# Editing a nanobody against a branched-chain amino acid ABC transporter

The target is a branched-chain amino acid ABC transporter from Neisseriaceae, possibly a single domain of it.

Target sequence: MAEDKQNAAYENALRQLDELIAHLRSSGEVSCAVAEQEDLMLIRLADLKIDLRPNDEKAIADIDRFYRRHLGDGK

Starting nanobody, numbered sequentially rather than by an antibody scheme: EVQLVESGGGLVQPGRSLTLSCAASGFTVSTNTLGWYRQAPGKQRELVAAIGRRRITYADSVKGRFTISRDNAKNSIYLQMNSLRPEDTALYYCAALDIGDDMKMYWGQGTQVTVSS

Computed backbone of the complex, before any changes:
């Protein structure tokens, strides 16, 4: 039960990271003059995708919270 | 509280080198993403170099001359600036992001680098 929920949350976080990366690359249509945050954001998201493990509960929760705030509610 | 404190700026002649340091507190350098930005008078602030866990990125104008690095024991990042040119003159900022803080950018106060004869 806990292992199944942990694996499900992990796989969901990987999908959320993919969507966040794709969104930032497509919304890179926002002016490059205001892109100072986007470069660091893309680097951080790419690192998380490579390094995230199923037992990284805090990181998984942080990814989900960020995703829901910025993509999950239609922003 | 997250604090980023830059040091190592100064006045140098063209062709010389400087090393900038950024000490972080309240923020773990080894697991997060940090970068160096610079702002010249009358220009927008621009990314110079960024360091994540697996990826390093440089602006085209500094590739081959500048090197970003990390010292996890000192919770710090560095910018080695070689072959300095007058156009590198700027206020240099350390910056950091944490996904746990909604990707809020944290900024240092800046350290001035002036490259002049």
């Amino acid at each position: 039960m806990a292992e199944d929920k942990q694996n499900a949350a992990y796989e969901n976080a990987l999908r959320q990271l993919d969507e966040l990366i794709a969104h930032l690359r497509s919304s890179g249509e926002v002016s490059c003059a205001v892109a100072e945050q986007e470069d660091l954001m893309l680097i951080r998201l790419a690192d998380l995708k490579i390094d995230l493990r199923p037992n990284d509960e805090k990181a998984i929760a942080d990814i989900d919270r960020f995703y829901r705030r910025h993509l999950g509610d239609g922003k | 509280e997250v604090q980023l404190v830059e040091s190592g700026g100064g006045l140098v002649q063209p062709g010389r080198s400087l090393t900038l340091s950024c000490a972080a507190s309240g923020f773990t350098v080894s697991t997060n993403t940090l970068g160096w930005y610079r702002q010249a008078p009358g220009k927008q602030r621009e990314l110079v170099a960024a360091i994540g866990r697996r990826r390093i990125t440089y602006a085209d104008s500094v590739k081959g001359r500048f090197t970003i690095s990390r010292d996890n024991a000192k919770n710090s990042i560095y910018l080695q600036m070689n072959s300095l040119r007058p156009e590198d003159t700027a206020l240099y900022y350390c910056a950091a992001l944490d996904i746990g803080d909604d990707m809020k950018m944290y900024w240092g106060q800046g350290t001035q680098v002036t490259v002049s004869s």

All structures and binding outcomes here are computed predictions, not measurements.

## Mutant 1

Problem: The starting nanobody is the first template. What does M103->A in its CDR3 do?

Solution: The edit is predicted to be tolerated, without benefit, so the template stays. Methionine lies against target M41, R44, L45 and F66. Alanine keeps only F66 of these, but adds a backbone hydrogen bond to target Q37. The long side chain appears dispensable.

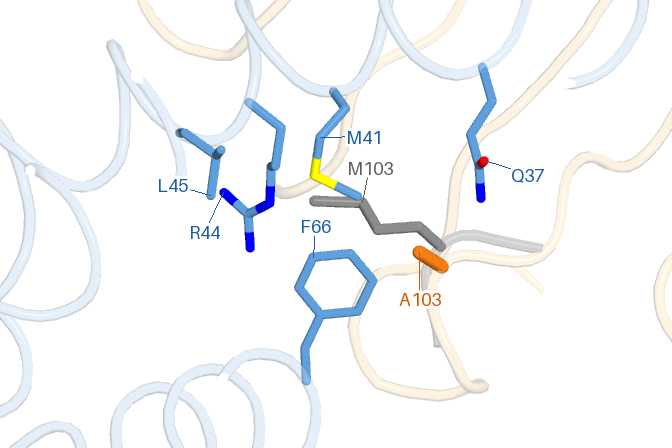
M103->A, with the old side chain in gray, the new one in orange, and target Q37, M41, R44, L45 and F66 in blue. Throughout, dashed lines are the polar contacts of just the one model drawn; a bond that most other predictions lack is treated as absent in the text.

## Mutant 2

Problem: How does G35->R in CDR1 fare?

Solution: It is predicted to be severely damaging and is dropped. Glycine just grazes target L40, and the arginine mutant cannot be placed reliably on the target. There is probably too little room for a long, charged side chain.

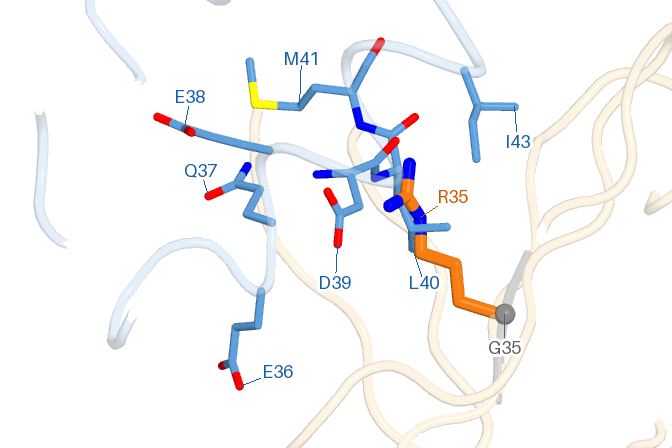
G35->R laid onto the template's pose, with target E36, Q37, E38, D39, L40, M41 and I43.

## Mutant 3

Problem: What follows from G100->Y + D102->H in CDR3?

Solution: By the model, this mutant is less likely to bind. Tyrosine rests against target D62, which glycine only brushes. Histidine, however, gives up aspartate's salt bridge to target R69, hydrogen bond to H70 and contact with F66. Those losses may outweigh the gain, though the edits are not separated.

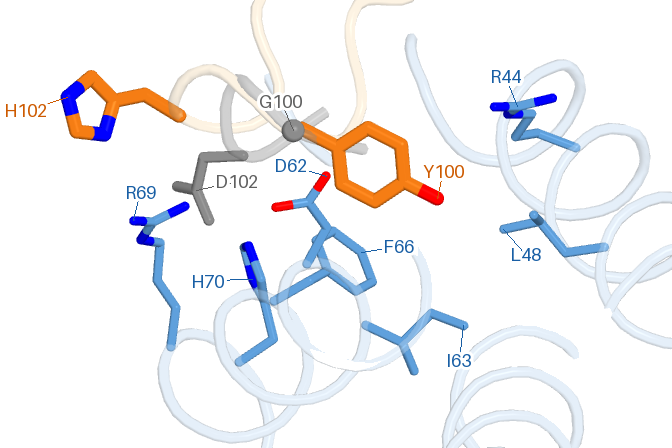
G100->Y + D102->H, with target R44, L48, D62, I63, F66, R69 and H70.

## Mutant 4

Problem: What is the effect of D102->S alone in CDR3?

Solution: The edit is predicted to diminish binding. Serine hardly reaches target R69 and loses F66 and H70. A new salt bridge from binder D101 to target R65 does not compensate, suggesting that the negative charge matters specifically at binder position 102.

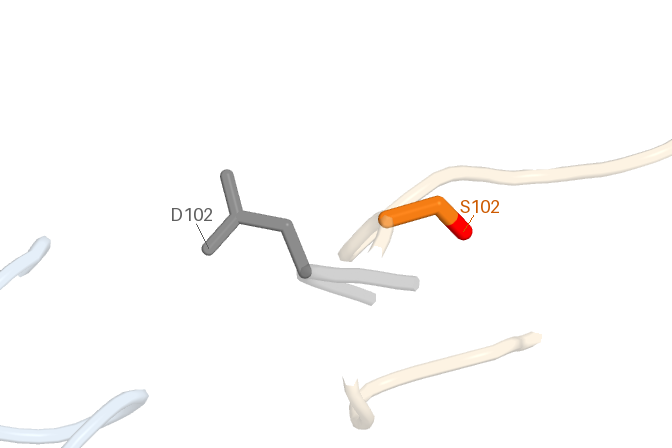
D102->S, with the old binder laid onto the new pose and no target residue close enough to draw.

## Mutant 5

Problem: G100->A adds a methyl group in CDR3. What happens?

Solution: It is predicted to boost binding, and this mutant becomes the template. Glycine only skims target D62 and R65, whereas alanine makes a backbone hydrogen bond to R65. Target R44 also gains a contact with binder L97 and a salt bridge with binder D98. Being less flexible than glycine, alanine may steady the loop in a useful shape.

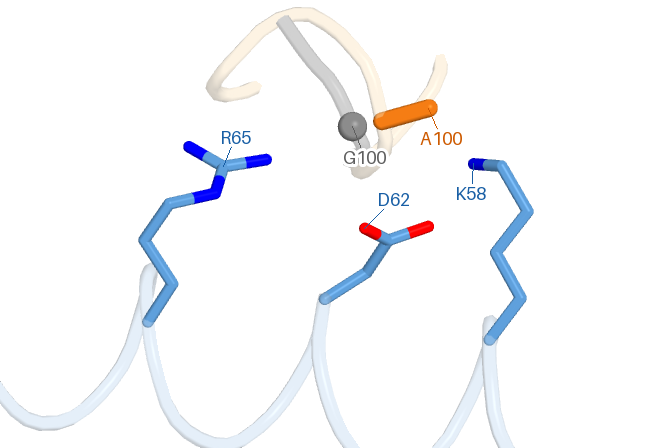
G100->A, with target K58, D62 and R65.

## Mutant 6

Problem: How does R54->S + D98->A, in CDR2 and CDR3, compare with the new template?

Solution: The pair is predicted to be damaging. Serine replaces arginine's salt bridge to target D51 with a hydrogen bond and no longer reaches target I50. Alanine removes the salt bridge to target R44. Either lost charge pair could be responsible.

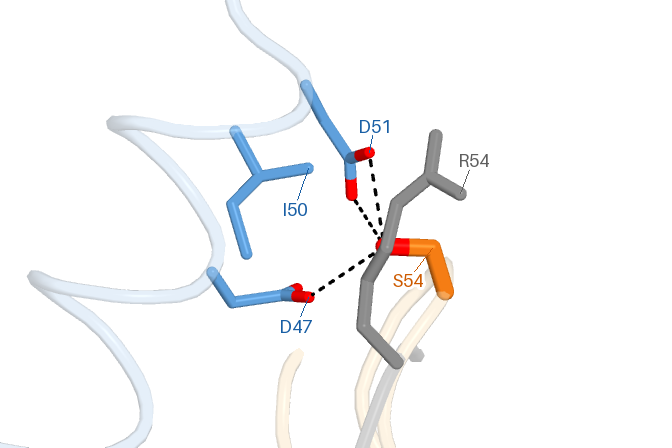
R54->S, with target D47, I50 and D51.

## Mutant 7

Problem: What does D102->R do in CDR3?

Solution: The model makes this mutant far less likely to bind. Aspartate's links to target F66, R69 and H70 give way to a glancing contact with R69, and binder D98 loses its salt bridge to target R44. Repulsion from target R69 would explain why arginine seems costlier here than neutral serine.

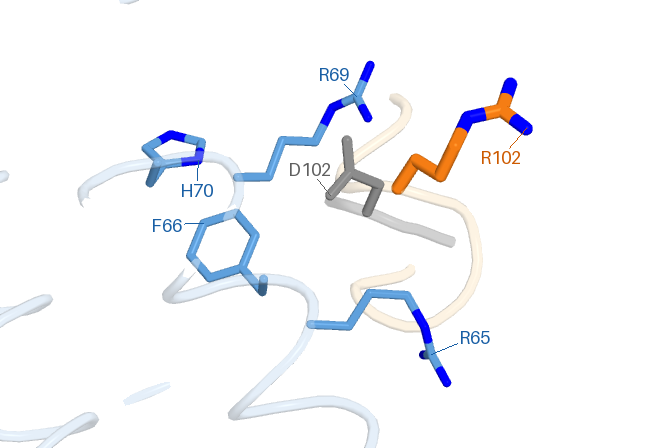
D102->R, with target R65, F66, R69 and H70.

## Mutant 8

Problem: What is the outcome of G35->S in CDR1?

Solution: Binding is predicted to diminish. Serine meets target L40 more fully than glycine does, but binder T33 and R55 lose target I43, and binder L47 loses target D39. Even a small side chain here may nudge the neighboring surfaces apart.

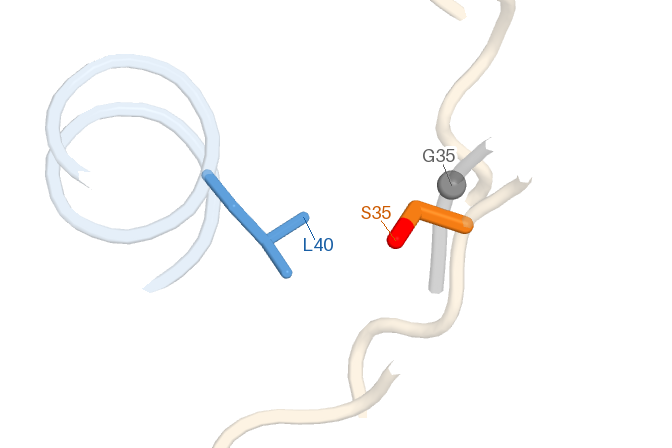
G35->S, with target L40.

## Mutant 9

Problem: L97->Y puts an aromatic ring in CDR3. How does it fare?

Solution: The edit is predicted to be highly damaging. Leucine fits against target L40, M41 and R44, while the tyrosine mutant yields no trustworthy complex. The larger, more rigid ring may not fit against this helix.

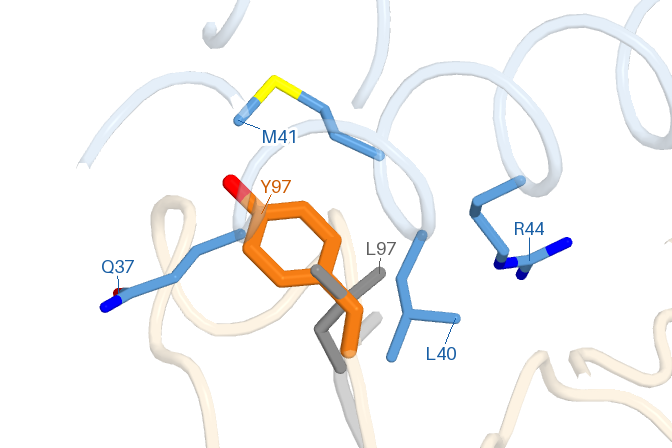
L97->Y, with target Q37, L40, M41 and R44.

## Mutant 10

Problem: What comes of A95->V + I99->V, both in CDR3?

Solution: Together they are predicted to diminish binding sharply. In the template, binder A95 lightly touches target L40, and binder I99 nestles among target L48, D62, I63 and F66. The mutant has no dependable pose, so contacts cannot tell whether added bulk at 95 or lost bulk at 99 is to blame.

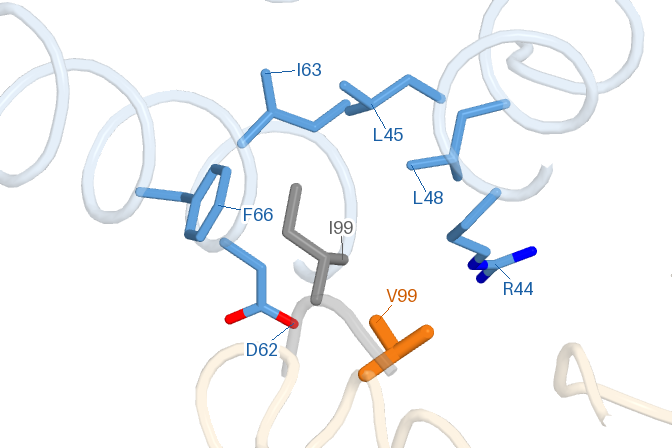
I99->V, with target R44, L45, L48, D62, I63 and F66.

## Mutant 11

Problem: L97->Q + I99->D makes CDR3 more polar. What is the result?

Solution: This mutant is less likely to bind, by the model. Glutamine forms hydrogen bonds to target R44 and the backbone of Q37 and M41. Aspartate makes a backbone hydrogen bond to target R44 but abandons isoleucine's contacts with L48, D62, I63 and F66. The new polar bonds probably cannot repay the lost hydrophobic packing, though neither edit is tested alone.

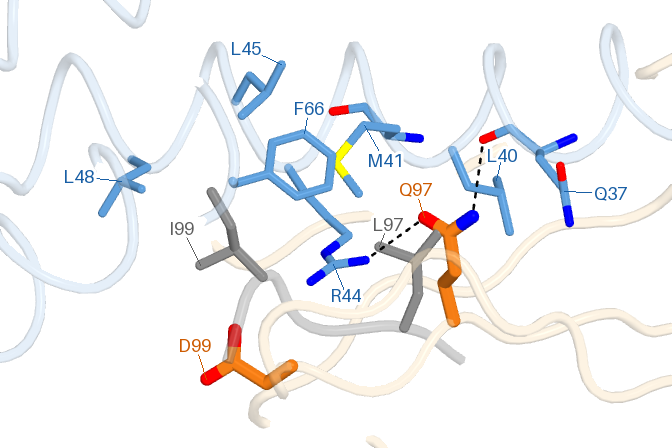
L97->Q + I99->D, with target Q37, L40, M41, R44, L45, L48 and F66.

## Mutant 12

Problem: How does the design respond to R53->Y in CDR2?

Solution: The swap is predicted to be damaging. Tyrosine keeps the backbone hydrogen bond to target D47 and still lies against D51, but cannot form arginine's salt bridge to it. This acidic patch appears to reward positive charge beyond mere contact.

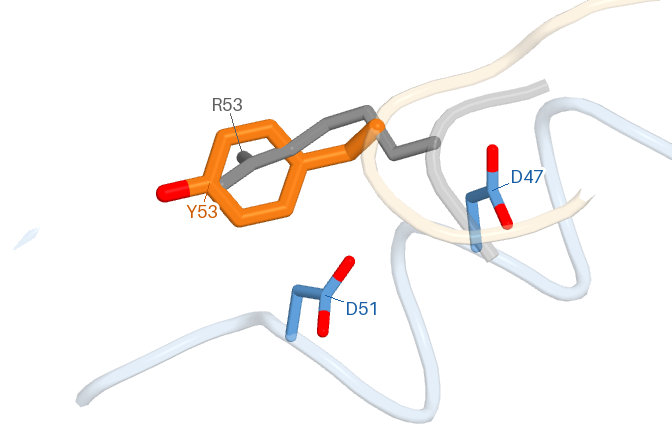
R53->Y, with target D47 and D51.

## Mutant 13

Problem: What about T57->K, also in CDR2?

Solution: It is predicted to be advantageous and joins A100 in the template. Threonine has only a faint contact with target I43, whereas lysine reaches target D39 and forms a salt bridge. Its length and charge seem to recruit another acidic residue on the same helix. Nearby, binder R54 gains a backbone hydrogen bond to target D47.

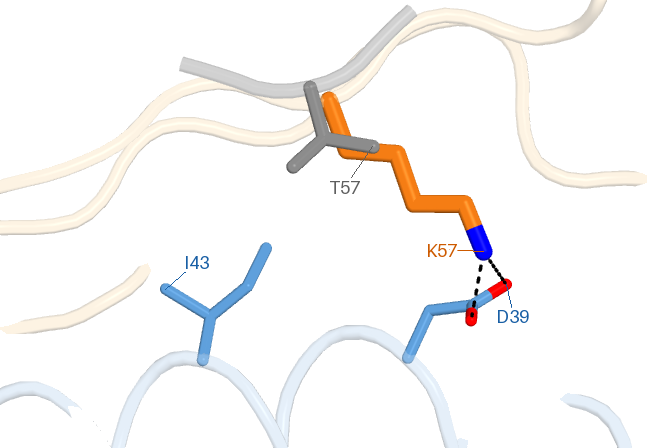
T57->K, with target D39 and I43.

## Mutant 14

Problem: What does T33->I + M103->E, in CDR1 and CDR3, do?

Solution: The combination is predicted to diminish binding greatly. Isoleucine keeps threonine's contacts with target L40, I43 and R44. Glutamate gains a salt bridge to target R69 and a hydrogen bond to H70, but loses R44 and L45. Placing a charge against hydrophobic target M41 and F66 may be costly, although the isoleucine could also contribute.

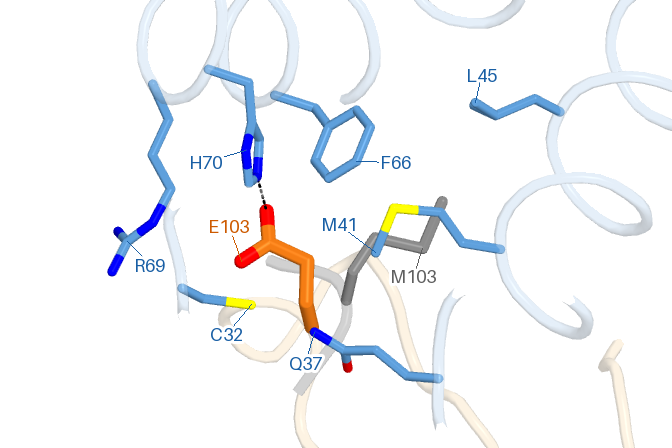
M103->E, with target C32, Q37, M41, L45, F66, R69 and H70.

## Mutant 15

Problem: How does L34->F in CDR1 compare with the template?

Solution: By the model, it is about as likely to bind, and the edit is not kept. Both side chains only brush target L40, so this position probably contributes little directly to the interface.

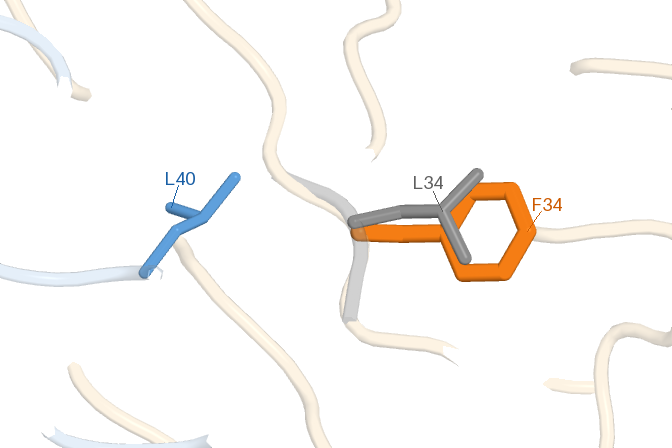
L34->F, with target L40.

## Mutant 16

Problem: What follows from K57->N + A100->G, in CDR2 and CDR3?

Solution: These edits are predicted to diminish binding. Asparagine settles against target I43 and forfeits the salt bridge to D39. Alanine and glycine both touch the target only lightly in this comparison, but binder D98 loses its salt bridge to target R44. Both edits remove earlier gains, so both may contribute.

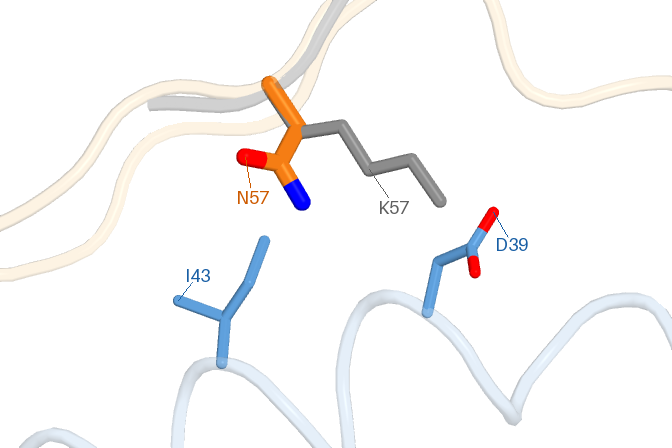
K57->N, with target D39 and I43.

## Mutant 17

Problem: What is the effect of T33->N in CDR1?

Solution: The model finds this mutant less likely to bind. Threonine sits against target L40, I43 and R44, while asparagine retains only R44. Its polar amide is probably a poorer partner for leucine and isoleucine than threonine's methyl group.

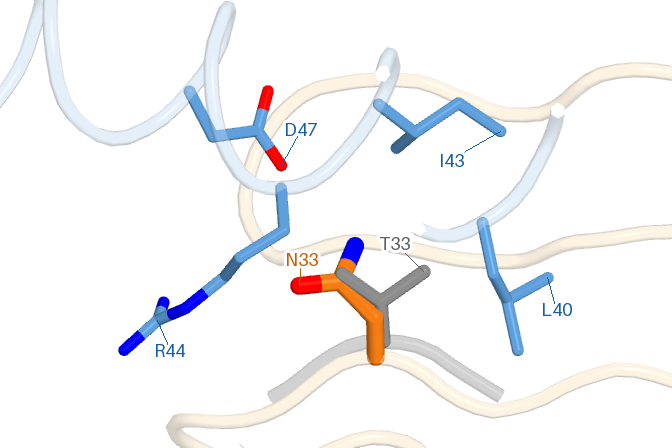
T33->N, with target L40, I43, R44 and D47.

## Mutant 18

Problem: How does I99->F + M103->A in CDR3 fare?

Solution: The pair is predicted to boost binding, and the mutant becomes the template. Phenylalanine keeps isoleucine's contacts with target L48, D62, I63 and F66 and adds M41, R44 and L45. Alanine releases target R44 and L45 while keeping Q37, M41 and F66. The ring plausibly fills space that methionine vacates. M103->A alone is neutral in the starting design, but I99->F is never tested alone, so the gain may need both.

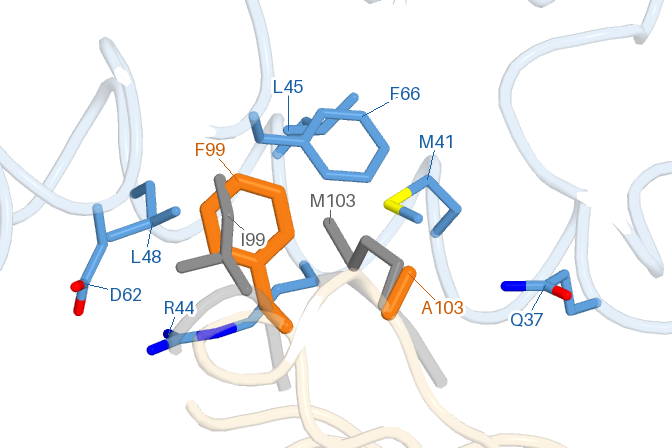
I99->F + M103->A, with target Q37, M41, R44, L45, L48, D62 and F66.

## What the target wants from a binder

The best design is mutant 18, carrying T57->K + I99->F + G100->A + M103->A. By the model, it is far more likely to bind than the starting nanobody.

Final sequence: EVQLVESGGGLVQPGRSLTLSCAASGFTVSTNTLGWYRQAPGKQRELVAAIGRRRIKYADSVKGRFTISRDNAKNSIYLQMNSLRPEDTALYYCAALDFADDAKMYWGQGTQVTVSS

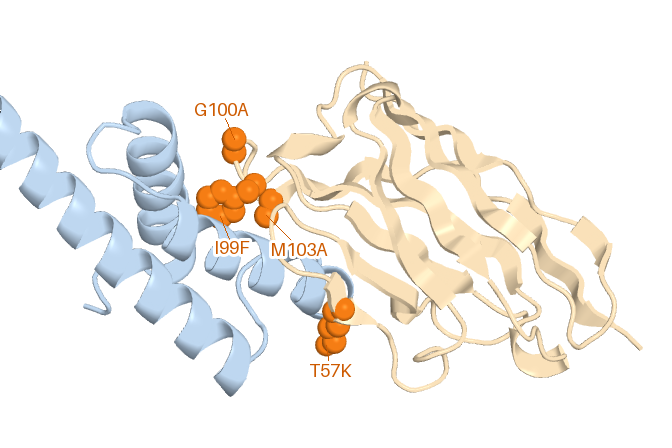
The final complex, with the target in pale blue, the binder in pale orange, and side chains that differ from the start as orange spheres.

The predictions favor a hydrophobic center. Binder L97 covers target L40 and M41, and binder T33 meets target L40 and I43. An aromatic binder F99, paired with a small A103, fills the surface formed by target M41, L45, L48, I63 and F66.

Around that center they favor complementary charges: positive binder R53, R54, R55 and K57 facing target D51, D47 and D39, and negative binder D102 facing target R69 and H70. Alanine is preferred to glycine at binder position 100. The nanobody's framework residues Y37, R45 and W107 also engage target E36, though no edit tests them.

The predictions disfavor replacing binder G35, even with serine, putting tyrosine at 53 or 97 or asparagine at 33, and removing or reversing the charge at 102. Acidic side chains at binder positions 99 and 103 also look unfavorable, although that evidence comes only from paired edits.